# Reading a nanobody interface, one step at a time

The target is a phage tail assembly protein from Enterobacteriaceae, possibly one domain of it: MESENTIILKKPITAHGEELKELTFREPTGKDIRKNGWPYTMSAGGNIILSGPVIAAYIQDLAGVNPAAVDSMHPTDVNTVGWKIAGFFLVD

The starting binder is a 126-residue nanobody: QVQLVESGGGLVQAGDSLRLSCAASGRTFRLGIIGWFRQALGKEREFVAVIIGRIGSTYYTDSVKGRFTISRDNAKNTVYLQMNSLKPEDTAVYYCARLEFKEGLNLFDPREYDYWGQGTQVTVSS

Computed backbone of the complex, before any changes:
């Protein structure tokens, strides 16, 4: 059973010498916002637009993985995880 | 199933204030993304205000900025729309709506919202 804060990766990655088939995210705090900023912007028309560089920083901090691991992620996985991360801010 | 019930509408004079309430009930743990929309006679439903996230960030359509305030009380599962300095142009049926989180969101688009209240009429006479 997949936990609410765990995302199964379409393509496994290697982090800290281990193969990871999933990432588990802690909830962000005010410190994370101070460090990284917001993971999205809103257009004048109300569209939520993910901020790729900010998403990458949140993946490192919330899932505890190194930059090289994030860089190796499949783009589809980054998108799925990006919306999960944005969700921490857009819903309670 | 989530149920939303608006209240607080009525007939008022230009310059008056009203507070609308949106009570949420059903199978949700939290209020989520709640927006207010309005529909004037002969027009499409339009975005008014939305409150999002744990911090309660708020966004408004330009014509109501500075006059309307959206807020929430999580203990009561209720969202409010305080409407000050009402104008005849504000006359409409006001709806609250809840958006289920998903990829690719537009918070101002009524077609994105999954649950709607029945609406409450606000009429502002000159």
């Amino acid at each position: 059973m997949e936990s609410e804060n765990t995302i199964i990766l379409k393509k496994p990655i290697t982090a800290h010498g281990e193969e990871l088939k999933e990432l588990t995210f802690r909830e962000p705090t005010g410190k994370d916002i101070r460090k990284n900023g917001w993971p999205y912007t809103m257009s004048a028309g109300g569209n939520i637009i993910l901020s790729g560089p900010v998403i990458a920083a949140y993946i490192q901090d919330l899932a505890g993985v190194n930059p090289a691991a994030v860089d190796s992620m499949h783009p589809t996985d980054v998108n799925t995880v990006g919306w999960k991360i944005a969700g921490f801010f857009l819903v309670d | 199933q989530v149920q939303l019930v608006e209240s607080g509408g009525g007939l008022v004079q230009a310059g008056d204030s009203l507070r609308l309430s949106c009570a949420a009930s059903g199978r949700t743990f939290r209020l989520g993304i709640i927006g207010w929309f309005r529909q004037a006679l002969g027009k499409e439903r339009e975005f008014v205000a939305v409150i999002i996230g744990r911090i309660g960030s708020t966004y408004y359509t330009d014509s109501v900025k500075g006059r309307f305030t959206i807020s929430r009380d999580n203990a009561k599962n209720t969202v409010y729309l305080q409407m000050n300095s009402l104008k005849p142009e504000d006359t409409a049926v006001y709806y609250c709506a809840r958006l289920e989180f998903k990829e690719g969101l537009n918070l101002f688009d009524p077609r994105e919202y999954d649950y709607w209240g029945q609406g409450t009429q606000v009429t502002v006479s000159s």

The site on the target combines helical residues, including Trp83, Leu90 and Val91, with the strand residues Met42 and Gly46 to Ile48, and loop residues such as Trp38, Gly45 and Asp92. Every structure and outcome here is predicted, and no binding has been measured.

Numbering is sequential along each chain, without an antibody scheme. Mutations are always in the binder. Each step modifies the parent, the best design so far, which stays in place unless a replacement is named.

## 1. F101L, G104A and L105W

In CDR3, Phe101 rests on target Trp83, Gly87, Leu90 and Val91, Gly104 grazes Trp83, and Leu105 meets target Ile48 through side chain and backbone. What happens when all three change?

The predicted loss is large, and the binder finds no reliable placement. Tryptophan may be too bulky, but the three effects cannot be separated.

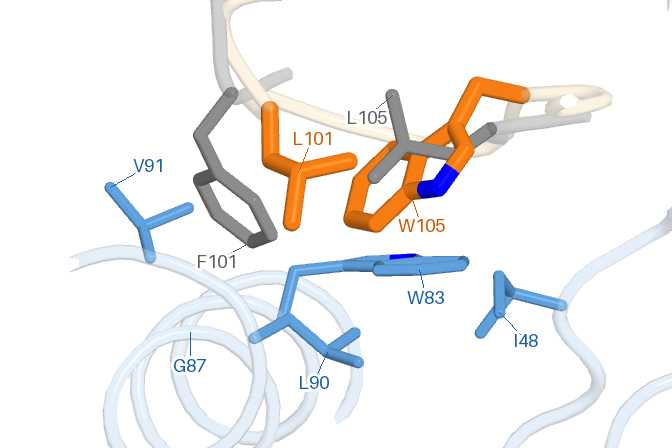
F101L and L105W near target Ile48, Trp83 and Leu90, with old side chains gray, new ones orange and target residues blue. These views use one predicted model apiece and draw its polar contacts as dashes; the text follows the consensus of the predictions, so the two can differ.

## 2. I55L and Y59T

In CDR2, Ile55 brushes target Trp38 and Tyr59 lies against target Met42. How do leucine and threonine compare?

The calculation has no preference. Leu55 sits more firmly on Trp38, while Thr59 nearly loses Met42, so the changes may cancel.

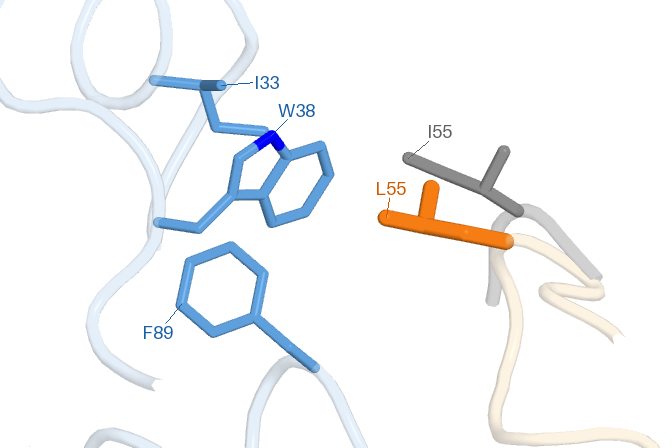
I55L with target Trp38 and Phe89.

## 3. I55M

Ile55 only skims target Trp38. Does a longer, flexible side chain matter?

Predicted affinity is essentially unchanged. Met55 settles against Trp38, but binder Arg54 loses its salt bridge to target Glu27, perhaps offsetting that contact.

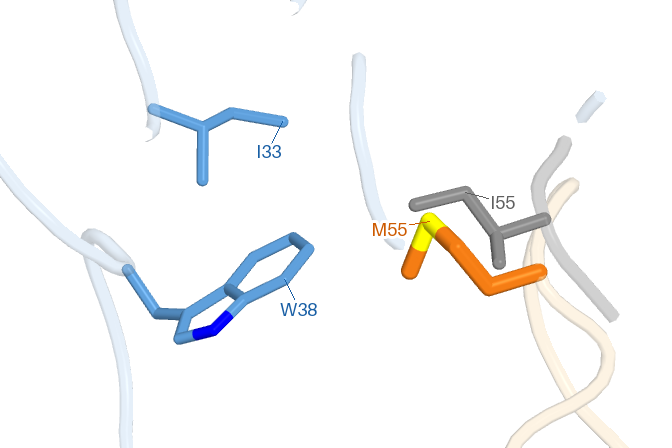
I55M with target Ile33 and Trp38.

## 4. I52T

Ile52 in CDR2 makes faint contact with target Tyr40 and Leu90. What does a smaller, polar residue do here?

It is computed to be favorable, and this design becomes the parent. Thr52 nestles against Leu90, binder Arg54 hydrogen-bonds to the target Phe88 backbone, and both Arg54 and Ile55 reach target Phe89. Less bulk probably lets the loop seat more closely.

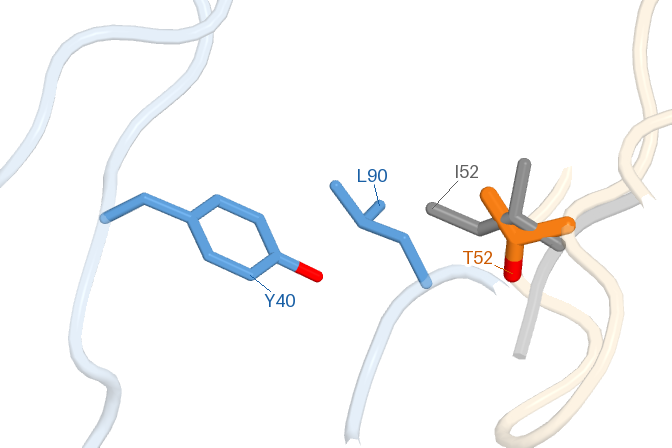
I52T with target Tyr40 and Leu90.

## 5. L31F, Y59M and N106S

Leu31 grazes target Asp92, Tyr59 contacts target Met42, and Asn106 lies along target Gly46 and Asn47, hydrogen-bonding to Asn47 and the Gly45 backbone. How does this trio fare?

It is strongly disfavored by the calculation. Phe31 and Met59 keep similar contacts, but Ser106 retains only the Asn47 bond, and binder Ile55 and Phe108 each lose a contact. Serine's shorter reach is a plausible contributor.

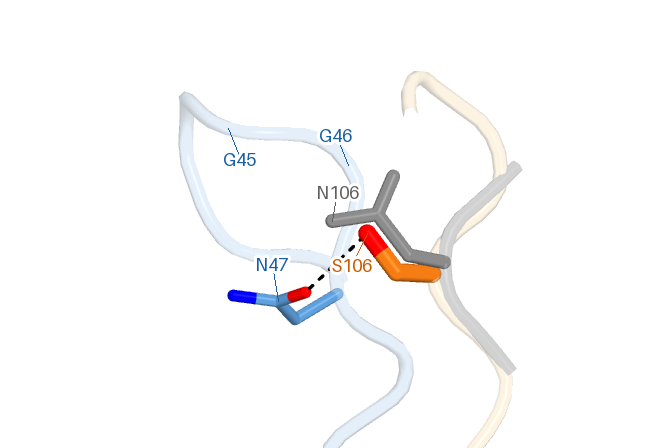
N106S with target Gly45, Gly46 and Asn47.

## 6. E103D

Glu103 hydrogen-bonds to target Asn79 and leans on target Trp83. What if the acid is one carbon shorter?

The computed effect is neutral. Asp103 keeps Trp83 but gives up Asn79, suggesting that this hydrogen bond is dispensable.

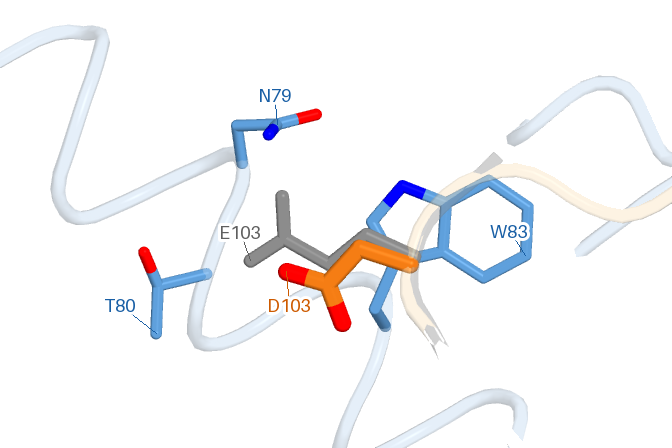
E103D with target Asn79, Thr80 and Trp83.

## 7. G32P

Gly32 in CDR1 has no lasting contact with the target. Does proline make a difference?

The mutation is expected to reduce affinity. Pro32 makes no lasting contact either, so contacts offer no explanation; its ring may restrict a backbone shape that glycine allows.

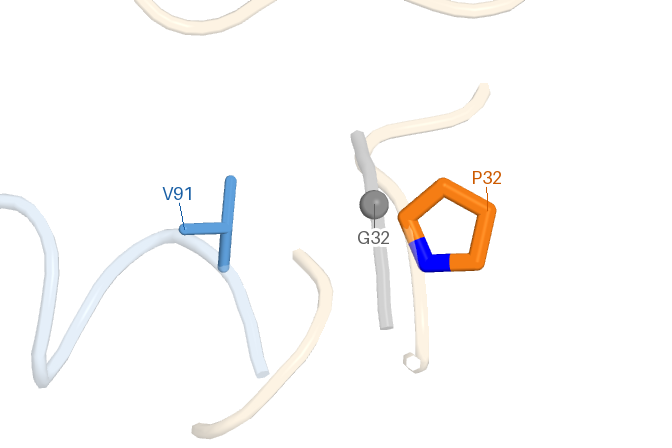
G32P near target Val91.

## 8. I33V, K102R and E103I

Ile33 touches target Val91, Lys102 brushes target Trp83, and Glu103 engages Trp83 and Asn79. What follows from changing them together?

A large predicted loss follows. Val33 leaves Val91 and just grazes target Leu90, Arg102 stays peripheral, and Ile103 keeps only Trp83. Binder Arg54 trades its bond to target Phe88 for a salt bridge to Asp92, and Leu105 loses its packing against target Ile48. Weaker hydrophobic contact may be responsible.

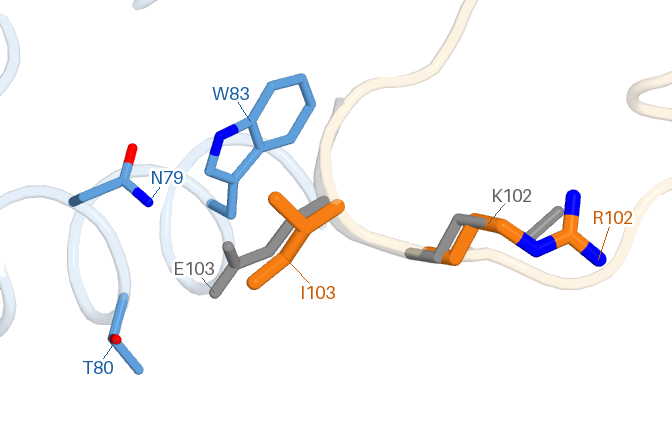
E103I and K102R with target Asn79, Thr80 and Trp83.

## 9. L31F and L107R

Leu31 skims target Asp92, while Leu107 sits against target Met42 and Ile48 and forms a backbone hydrogen bond with Gly46. How are an aromatic ring and a positive charge received?

The pair is computed to be very unfavorable, leaving no dependable docked arrangement. A charge among hydrophobic side chains is the likelier cause, though Phe31 may contribute.

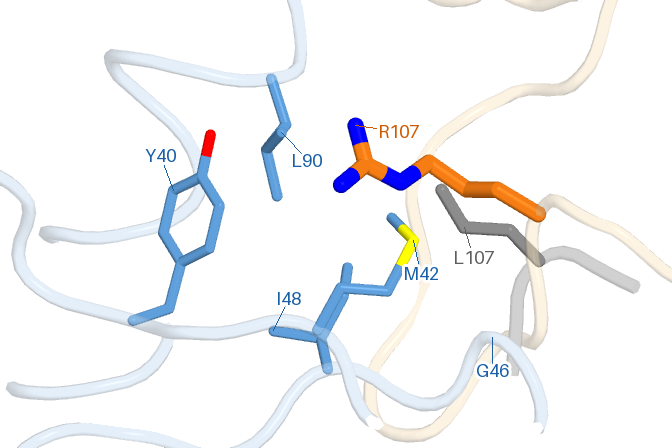
L107R with target Met42, Gly46 and Ile48.

## 10. F108M

Phe108 covers target Met42, Gly45 and Gly46. Does the ring matter?

The prediction shows little difference. Met108 loses Gly45 but keeps the other two, so a flexible hydrophobic chain seems sufficient.

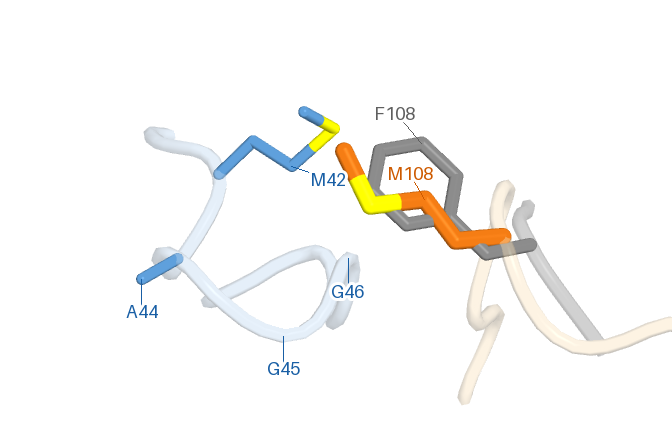
F108M with target Met42, Gly45 and Gly46.

## 11. L107Y

Leu107 contacts target Met42 and Ile48 and the Gly46 backbone. What about tyrosine, with nothing else changed?

Affinity is expected to fall sharply, and the model cannot place the binder with confidence. This isolates position 107 as sensitive: the spot probably suits a compact, nonpolar side chain.

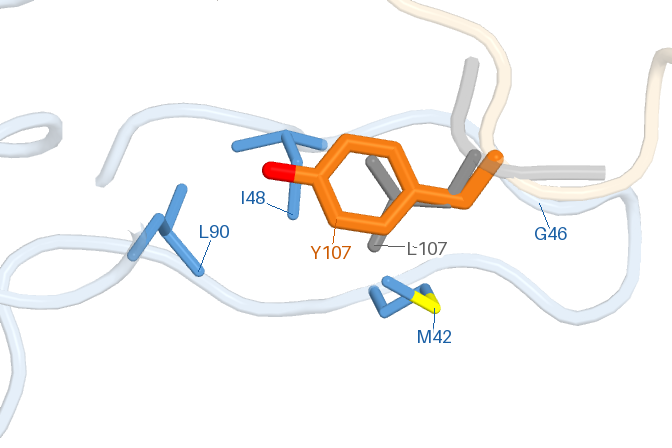
L107Y with target Met42, Gly46 and Ile48.

## 12. R54Q and F108I

Arg54 forms a salt bridge with target Glu27, bonds to the Phe88 backbone and touches Phe89. Phe108 covers target Met42, Gly45 and Gly46. Where do glutamine and isoleucine lead?

They lead to a predicted loss. Gln54 swaps those contacts for a backbone hydrogen bond to target Asp92, and Ile108 no longer reaches Met42. Either the lost charge or the lost packing could matter.

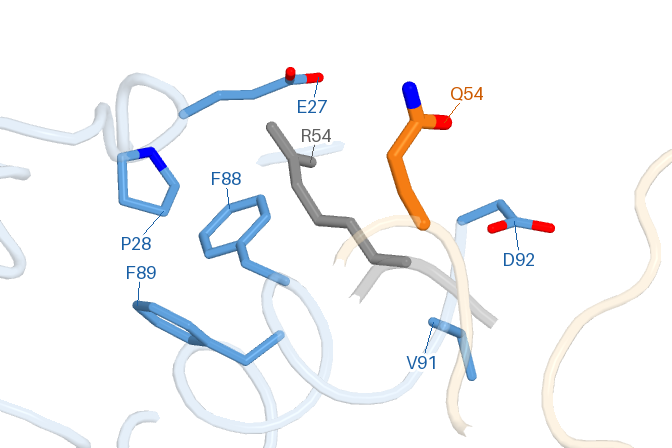
R54Q with target Glu27, Phe88, Phe89 and Asp92.

## 13. R54K, F101Y and L105I

Arg54 engages target Glu27, Phe88 and Phe89. Phe101 spans target Trp83, Gly87, Leu90 and Val91, and Leu105 contacts target Ile48 and Trp83. What do three conservative mutations bring?

They bring a predicted gain and become part of the parent. Tyr101 keeps the ring's contacts and adds hydrogen bonds to the Trp83 and Gly87 backbone. Ile105 preserves leucine's contacts, while Lys54 abandons arginine's partners for target Asp92. The new bonds may help, but no mutation earns the credit alone.

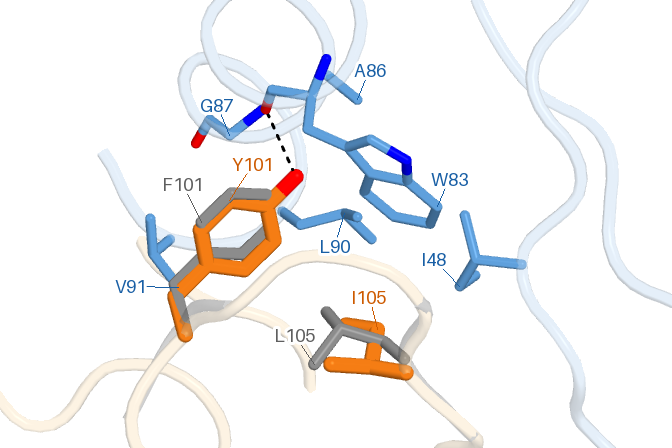
F101Y and L105I with target Ile48, Trp83, Gly87 and Leu90.

## 14. I55G and E103R

Ile55 now rests on target Trp38 and Phe89, and Glu103 meets target Asn79 and Trp83. What comes of removing one side chain and reversing the other's charge?

The calculation disfavors it. Gly55 loses both aromatic partners, a likely cost, while Arg103 keeps Trp83 and bonds to target Thr80. Binder Arg30 also loses its salt bridge to target Asp92, and Tyr101 its packing against Trp83.

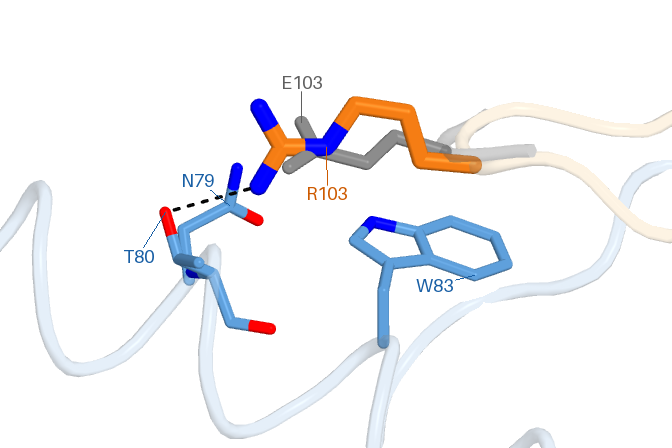
E103R with target Asn79, Thr80 and Trp83.

## 15. R30K

Arg30 in CDR1 pairs with target Asp92. How does lysine compare?

The swap is computed to be neutral. Lys30 holds no persistent contact, so the salt bridge apparently contributes little.

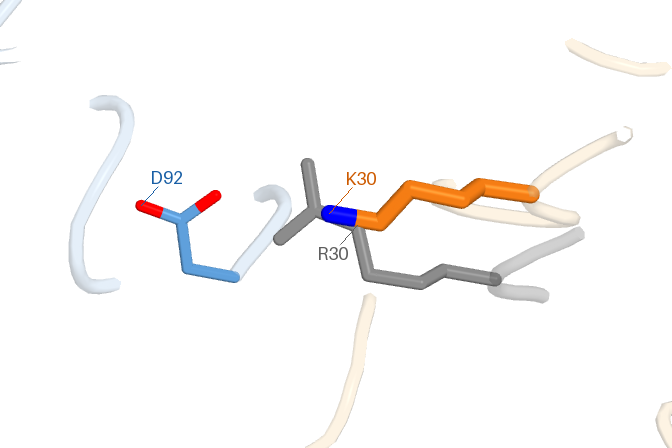
R30K with target Asp92.

## 16. Y101M

Tyr101 lies across target Trp83, Gly87, Leu90 and Val91, with hydrogen bonds to the backbone of the first two. What changes with methionine?

Expected affinity hardly moves. Met101 forms neither bond but keeps all four contacts and adds target Ala86. Covering this patch seems to matter more than hydrogen bonding.

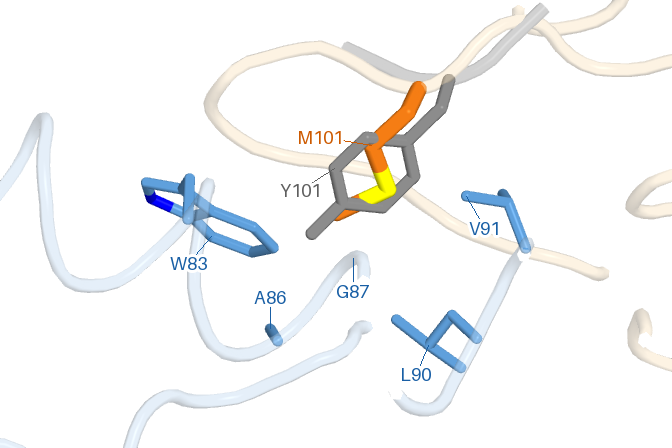
Y101M with target Trp83, Ala86, Gly87, Leu90 and Val91.

## 17. I33G, Y59L and F108N

Ile33 touches target Leu90 and Val91, Tyr59 touches target Met42, and Phe108 covers Met42, Gly45 and Gly46. How do three smaller residues fare?

They are computed to be highly unfavorable. Gly33 loses contact, Leu59 only brushes the Met42 region, and Asn108 bonds to the Gly45 backbone but leaves Met42. Binder Ile105 also loses its backbone bond to target Ile48. The combined loss of hydrophobic surface probably loosens the interface.

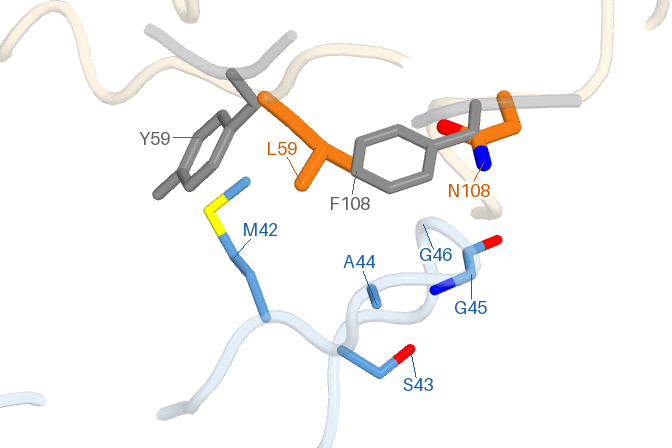
F108N and Y59L with target Met42, Gly45 and Gly46.

## 18. I33W, I105Y and L107V

Ile33 contacts target Leu90 and Val91. Ile105 and Leu107 both touch target Ile48 and bond to the backbone of Ile48 and Gly46, respectively. What if two grow and one shrinks?

The predicted loss is large, and the binder shifts. Trp33 reaches target Met42 and Leu90, but Tyr105 and Val107 both leave Ile48, and binder Thr52 and Gly53 lose Leu90. The larger rings may push the loops out of place.

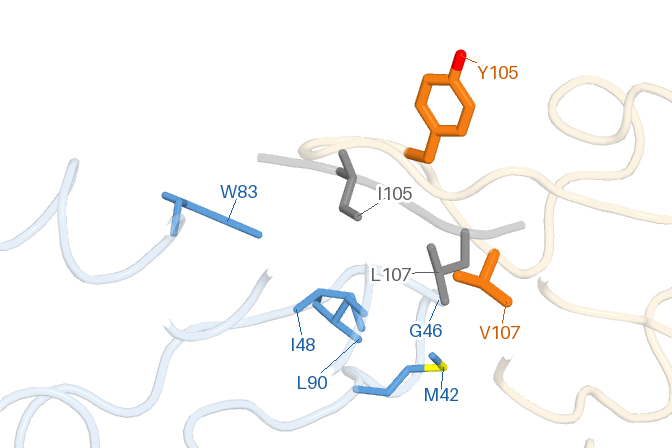
L107V and I105Y with target Met42, Gly46, Ile48 and Trp83.

## 19. G104N and E112D

Gly104 grazes target Trp83, and Glu112 has no sustained target contact. Do these peripheral CDR3 positions matter?

The pair is expected to enhance affinity and is kept. Asn104 still only grazes Trp83 and Asp112 stays clear, so contacts do not explain the gain. An effect on loop shape is possible.

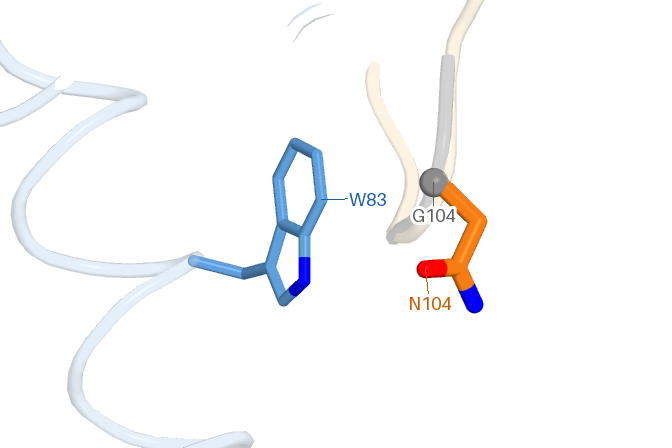
G104N with target Trp83.

## What the predictions favor

The best design carries I52T, R54K, F101Y, G104N, L105I and E112D: QVQLVESGGGLVQAGDSLRLSCAASGRTFRLGIIGWFRQALGKEREFVAVITGKIGSTYYTDSVKGRFTISRDNAKNTVYLQMNSLKPEDTAVYYCARLEYKENINLFDPRDYDYWGQGTQVTVSS

Its interface is modelled with confidence, and it is strongly favored over the start by the calculation.

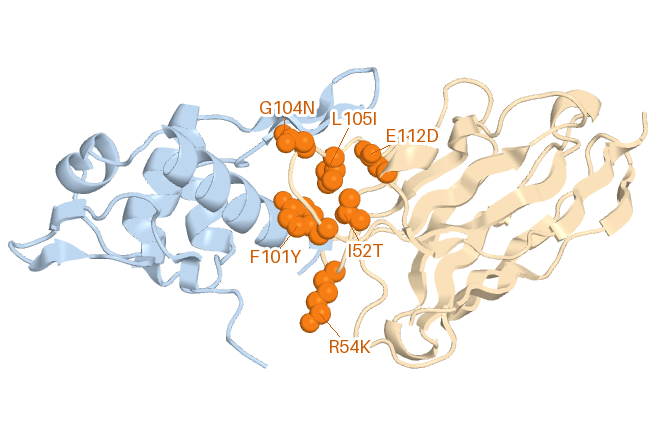
The final complex, with the target pale blue, the binder pale orange and side chains that differ from the start as orange spheres.

Along the target's Met42 to Ile48 stretch, the predictions favor compact hydrophobic binder residues: leucine at 107 and isoleucine or leucine at 105, both making backbone hydrogen bonds. Asparagine at 106 supplies polar contacts, and phenylalanine or methionine at 108 covers Met42.

On the target's helical patch, they favor tyrosine or methionine at binder position 101, isoleucine at 33, and the small threonine at 52, beside Gly53's backbone bond to target Leu90. A hydrophobic side chain at 55 suits target Trp38 and Phe89. The binder's salt bridge from Arg30 and hydrogen bond from Glu103 appear optional.

The clearest things to avoid are tyrosine at 107 and proline at 32. On evidence from combined mutations, the predictions also disfavor a charge at 107, large rings at 105, and stripping hydrophobic side chains from 33, 55 or 108.